Engineer: The target is a bacterial head decoration protein.

Target sequence: MTARGFRSSGEYTPDNLFAGEFPSVQRMETIVGGKYKRGTVLGKITESGSYKICEKTDTDGSEKPVAILAEDIDAKLTEVKAAVYHAGEFNFNALIYGKSFDEDSIREAFQSSCAIFLRKNQEA

Starting binder: SSESAAERARRARLEEERYRREAMKTYRNAIEYYQKELARGESPDVEETRELIRVSKENLRKAEAQQ

Backbone model:
Amino acid sequence: MTARGFRSSGEYTPDNLFAGEFPSVQRMETIVGGKYKRGTVLGKITESGSYKICEKTDTDGSEKPVAILAEDIDAKLTEVKAAVYHAGEFNFNALIYGKSFDEDSIREAFQSSCAIFLRKNQEA
Amino acid sequence: SSESAAERARRARLEEERYRREAMKTYRNAIEYYQKELARGESPDVEETRELIRVSKENLRKAEAQQ
């Protein structure tokens, strides 16, 4: 795969999202519902299979964190297909999650549902 | 129609099964990876790594029980 970590949209940001060398798994998924940055924690809407920012207060299935957005996207007006991490080892301090979660609640929510491994004490 | 709903439900179930298999593979790989990390003394946080192993084992068992 040649897409590992590369960004060509005019600004290169050092990759602080990964916490180690455990291999990530990336797929293209349909994103809806907002403008999001790389590192946004996503949940899956059960009925449509689309992904949006994970909010604890939702009830459509997207309240469960299952993925991390791999690239900046704008899906505010229309759905967008974008790269999404389904597995890997990530720096918790680089994650962007919905305001309905705090540090403890998002970490607990990740434990039971996906192969995303978080390192809490990583430097930015 | 009910046939359309049934077809959508079947596709969703097959996709769920695929994700479960892929997650199980990842949990197995993670258990081995983190156990080796501990054995080599290379863990950045030993307690955190042990917890990652414990959760991976638990989730693997749950996924295996759902097959």

Analyst: All structures and binding effects here are computed estimates that only experiments could confirm.

Engineer: Is R8E with Y27S something I'd regret ordering, binding-wise?

Analyst: Probably; predicted binding gets far worse. On the binder's first helix, Tyr27 hydrogen-bonds to the backbone of target Cys114 and rests against Cys114, Ala115 and Phe117, while binder Arg8 only grazes target Glu47. The mutant has no reliable placement. Losing the aromatic ring seems the likelier cause, but the two substitutions can't be separated here.

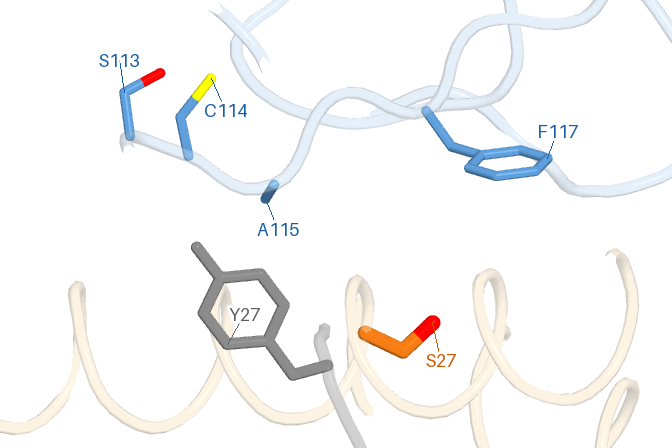
Y27S beside target Ser113, Cys114, Ala115 and Phe117, with the old side chain gray, the new one orange and target residues blue. In every panel, a dashed line is a polar contact in that particular model; some don't hold up in repeat predictions, and the text doesn't count them.

Engineer: Does K25R with Q35T make the binder stick better?

Analyst: Yes, predicted binding improves, and this becomes the baseline. Neither first-helix position has a consistent target contact before or after. Arginine keeps the positive charge and threonine is a shorter polar residue, but the contacts don't explain the gain, and neither substitution can take sole credit.

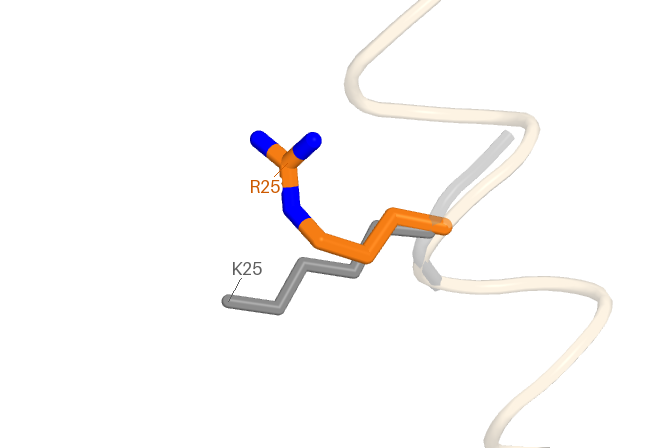
K25R, with no target residue near enough to draw.

Engineer: Does the Y27D mutant bind more tightly than the baseline?

Analyst: No, far less tightly, by prediction. Binder Tyr27 lies against target Cys114 and Ala115 in this baseline, and with aspartate no convincing complex emerges. A short, charged side chain probably can't cover that largely nonpolar patch, and it is costly to pull out of water.

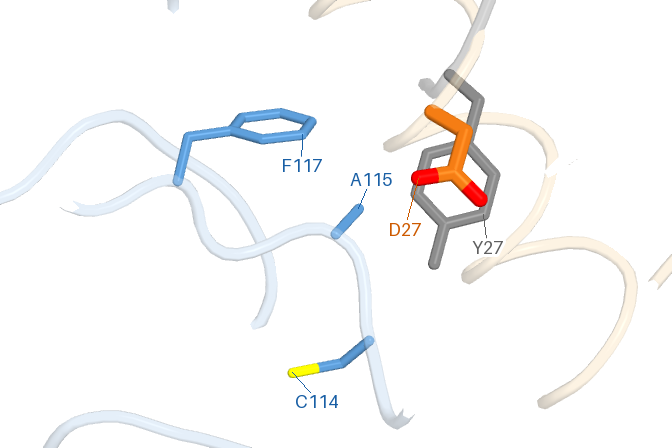
Y27D overlaid on the earlier pose, with target Cys114, Ala115 and Phe117.

Engineer: Does E15K with E22Y outperform the baseline?

Analyst: No, it is predicted to underperform badly. On the first helix, binder Glu22 forms a salt bridge with target Arg27, whereas binder Glu15 has no regular partner. The mutant's position on the target is uncertain. Tyrosine can't supply the charge for that bridge, which may matter, though the charge reversal at 15 could contribute too.

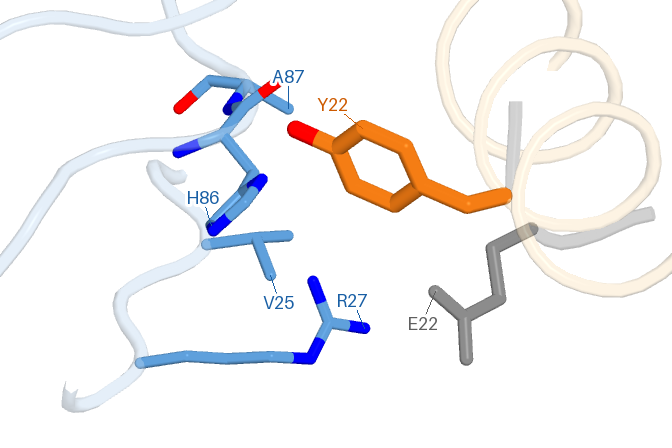
E22Y overlaid on the earlier pose, with target Val25, Arg27, His86 and Ala87.

Engineer: Would I regret ordering T26S?

Analyst: Probably; computed binding falls sharply. Binder Thr26, on the first helix, nestles against target Phe22 and Ala115, and serine only skims them. Serine keeps the hydroxyl but lacks the methyl group, so that small piece of nonpolar bulk appears to be what makes the fit snug.

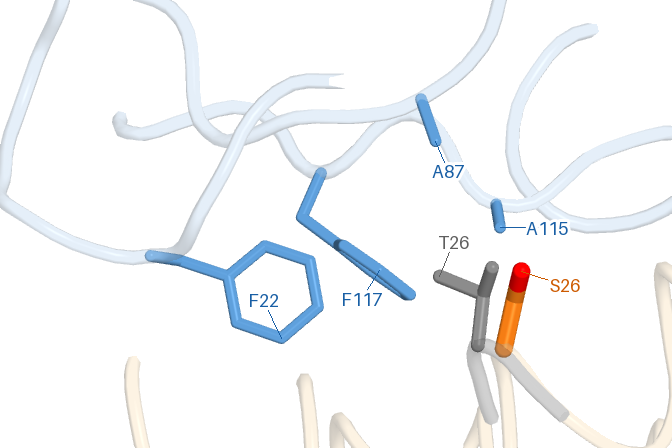
T26S with target Phe22, Ala87, Ala115 and Phe117.

Engineer: Does E48V help the binder hold on to the target?

Analyst: No, it makes predicted binding much worse. Glu48, on the binder's second helix, lies along target Arg119, forms a salt bridge with it and hydrogen-bonds to the backbone of target Lys120. The mutant finds no dependable binding position. Valine's side chain can make neither polar interaction, which plausibly accounts for the loss.

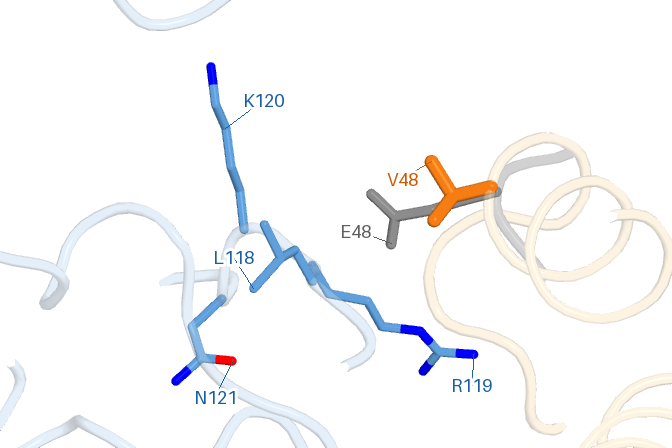
E48V with target Leu118, Arg119, Lys120 and Asn121.

Engineer: Does D45L give tighter binding than the baseline?

Analyst: No, it is expected to bind less tightly. Binder Asp45 sits in the loop between the helices and just brushes target Arg119, as does leucine, so the contacts offer little explanation. Aspartate often suits turns and helix starts, and the cost may lie in the binder's own shape.

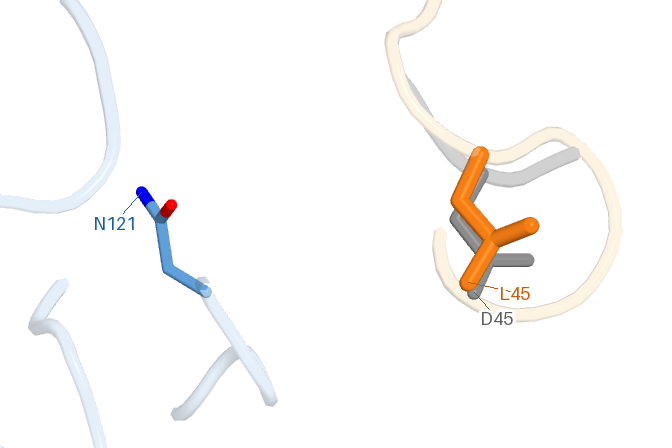
D45L with target Asn121.

Engineer: Does A63L outperform the baseline at binding?

Analyst: Yes, it outperforms in the predictions and is carried forward. Position 63, late in the binder's second helix, makes no lasting target contact as alanine or leucine. Elsewhere, binder Tyr27 loses its packing against target Cys114, which hardly explains a gain. Leucine might steady the binder's fold, but that is conjecture.

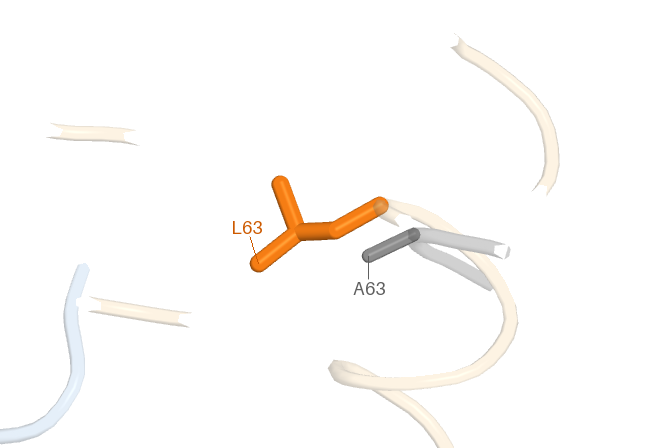
A63L, with no target residue near enough to draw.

Engineer: Is E48R an order I'd regret?

Analyst: Probably; modelled binding is far worse. Binder Glu48's salt bridge to target Arg119 and its hydrogen bond to the Lys120 backbone disappear. The binder sits differently, with Arg48 bonding to the backbone of target Ser24 instead. Repulsion from Arg119 may contribute, but since neutral valine also fares poorly, the missing carboxylate is the simpler explanation.

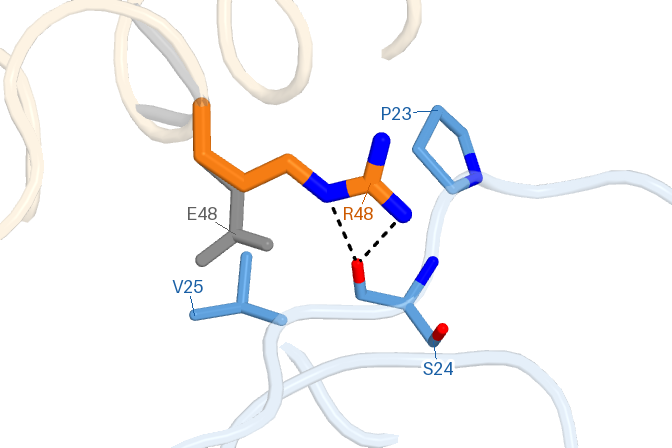
E48R with target Pro23, Ser24 and Val25, the old binder overlaid on the new pose.

Engineer: Does R18K with E22K make the binder stick better?

Analyst: No, predicted binding drops steeply. Binder Arg18 sits near the like-charged target Arg27, and binder Glu22 touches that arginine only lightly in this baseline. With both lysines, there is no trustworthy bound arrangement. R18K keeps a positive charge and E22K adds another, so repulsion is plausible. Both mutants lacking Glu22 do badly, but each carries a second substitution.

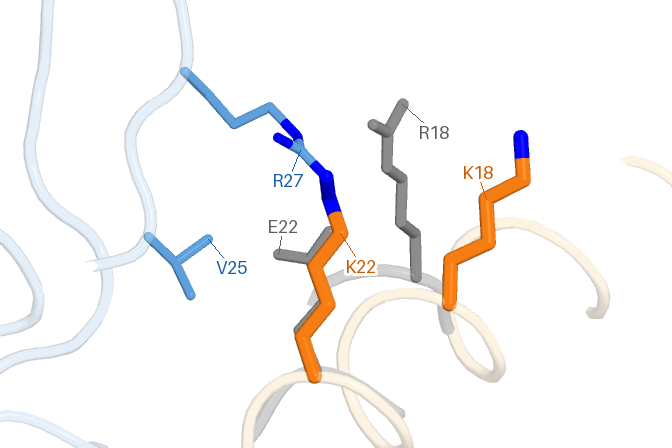
E22K and R18K with target Val25 and Arg27.

Engineer: Does the N59Y mutant bind more tightly than the baseline?

Analyst: No, it is predicted to bind far less tightly. Asn59, on the binder's second helix, hydrogen-bonds to the backbone of target Gln111, and the mutant can't be placed with any certainty. A backbone partner has little freedom to move, so the much longer tyrosine probably overshoots it or crowds the surface.

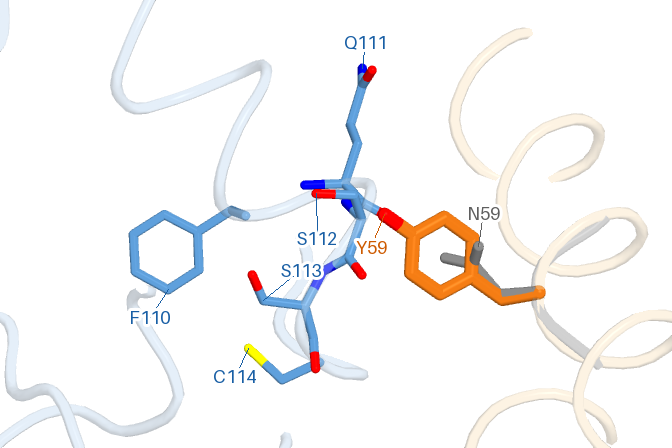
N59Y overlaid on the earlier pose, with target Phe110, Gln111, Ser112, Ser113 and Cys114.

Engineer: Does Y27V outperform the baseline?

Analyst: No, its computed binding falls far short. Here binder Tyr27 hydrogen-bonds to the backbones of target Cys114 and Ala115 and leans on Ala115 and Phe117. Valine yields no well-defined complex. Together with serine and aspartate, this suggests that neither polarity nor greasiness alone suffices: tyrosine provides a broad ring and a hydroxyl at the end of it.

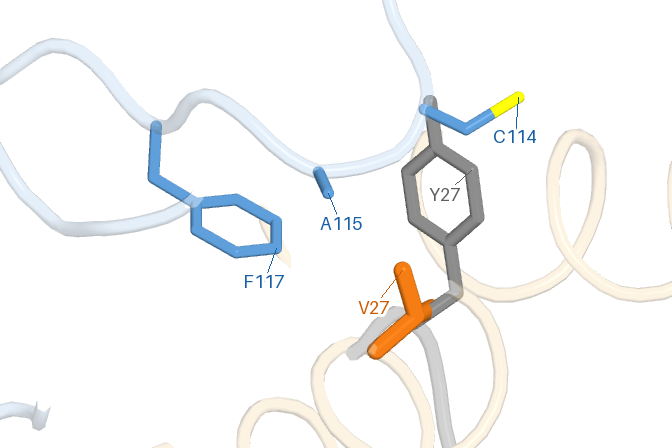
Y27V with target Cys114, Ala115 and Phe117.

Engineer: Would I regret ordering Y33I?

Analyst: Probably; predicted binding gets much worse. Binder Tyr33, on the first helix, rests against target Phe22. With isoleucine the binder shifts, and that position meets target Cys114 instead. Binder Asn29 loses target Phe22, binder Tyr34 loses target Phe117, and binder Arg18 moves away from target Arg27. The contact between aromatic side chains seems to keep the helix in register.

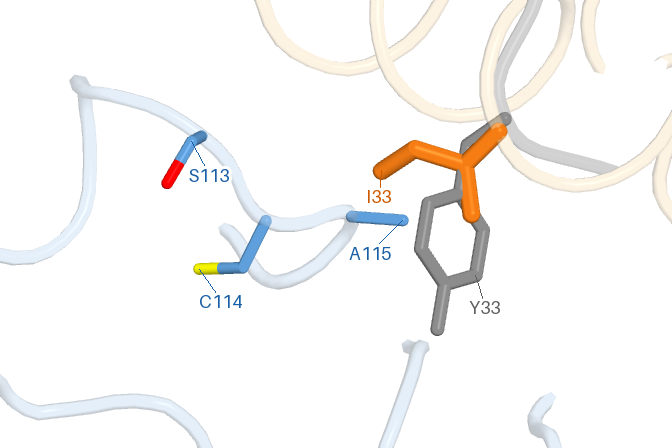
Y33I with target Ser113, Cys114 and Ala115, the old binder overlaid on the new pose.

Engineer: Does V55I improve the binder's grip?

Analyst: No, predicted binding stays roughly where it was, so the baseline keeps Val55. Either side chain, on the binder's second helix, lies against target Gln111. Both are branched and nonpolar, and the site apparently has room for an extra carbon without rewarding it.

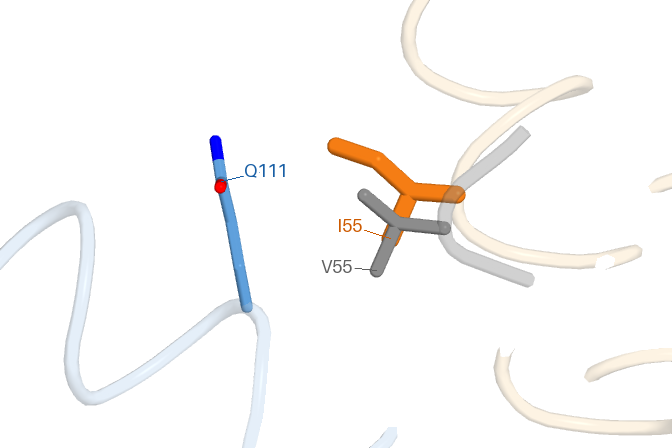
V55I with target Gln111.

Engineer: Does the A12L mutant bind more tightly than the baseline?

Analyst: Yes, more tightly in the predictions, and it becomes the baseline. Binder Ala12, early in the first helix, has no settled target contact, whereas leucine reaches target Ser48 and Gly49. Binder Arg8 also gains a hydrogen bond to the backbone of target Glu47. The longer side chain likely fills a gap beside the glycine and secures this end of the helix.

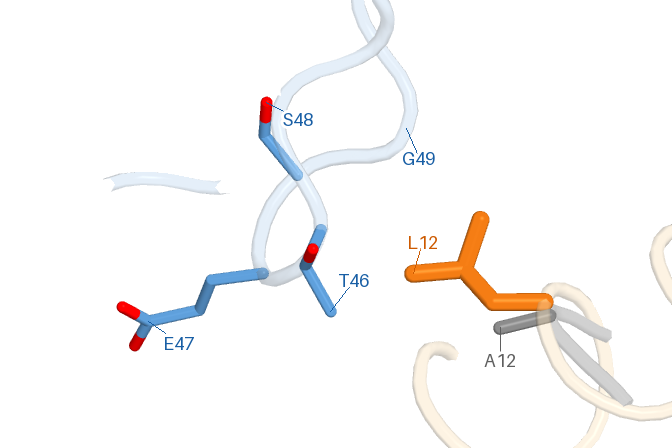
A12L with target Thr46, Glu47, Ser48 and Gly49.

Engineer: Does T26F outperform the baseline?

Analyst: No, it is expected to underperform by a wide margin. Binder Thr26 is now enclosed by target Phe22, Ala87, Ala115 and Phe117, and phenylalanine leaves the binder without a clear placement. The ring is probably too large for the space. Since the smaller serine also does poorly, this site seems to demand a close match in size.

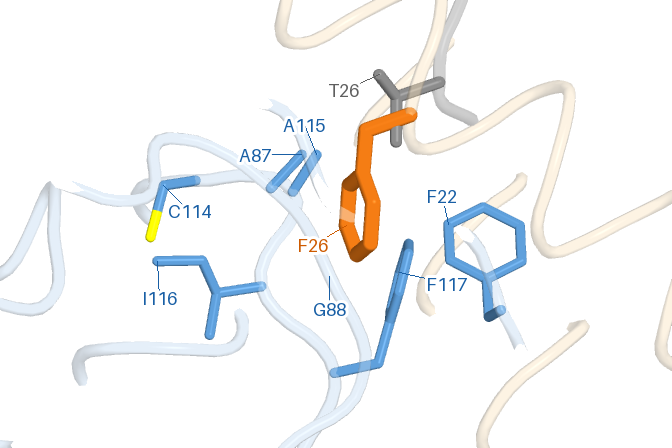
T26F overlaid on the earlier pose, with target residues including Phe22, Ala87, Ala115 and Phe117.

Engineer: Which design comes out best overall?

Analyst: The one carrying A12L, K25R, Q35T and A63L. Its predicted binding is far better than the starting binder's, and its interface is modelled with confidence.

Final binder: SSESAAERARRLRLEEERYRREAMRTYRNAIEYYTKELARGESPDVEETRELIRVSKENLRKLEAQQ

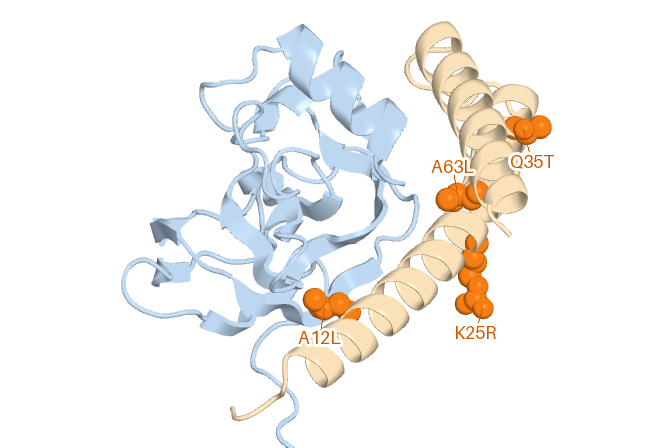
The whole final complex, with the target pale blue, the binder pale orange and side chains that differ from the start as orange spheres.

Engineer: What does this target want from a binder?

Analyst: The predictions favor a closely fitted first helix over target Phe22, Ala115 and Phe117. On the binder, that means a threonine-sized residue at 26, a tyrosine at 27 that both packs and reaches the target backbone, and an aromatic ring at 33. Binder Asn29, Ala30, Tyr34 and Leu52 also cover this patch, though no mutant tests them.

Around that core, they favor polar partners of matching charge and length: binder Glu48 for target Arg119 and the Lys120 backbone, and binder Asn59 for the backbone of target Gln111. An acid at binder position 22, facing target Arg27, also looks useful, although the evidence comes only from paired substitutions.

At the edges, they favor binder Leu12 against target Ser48 and Gly49, and accept valine or isoleucine at binder position 55. Leu63 and the pair Arg25 and Thr35 improve the binder's predicted binding without steady target contacts. The changes to avoid are shrinking or greatly enlarging Thr26, trading Tyr27 or Tyr33 for smaller nonaromatic residues, removing the acid at 48, putting a bulky ring at 59 and, less severely, replacing the loop's Asp45 with leucine.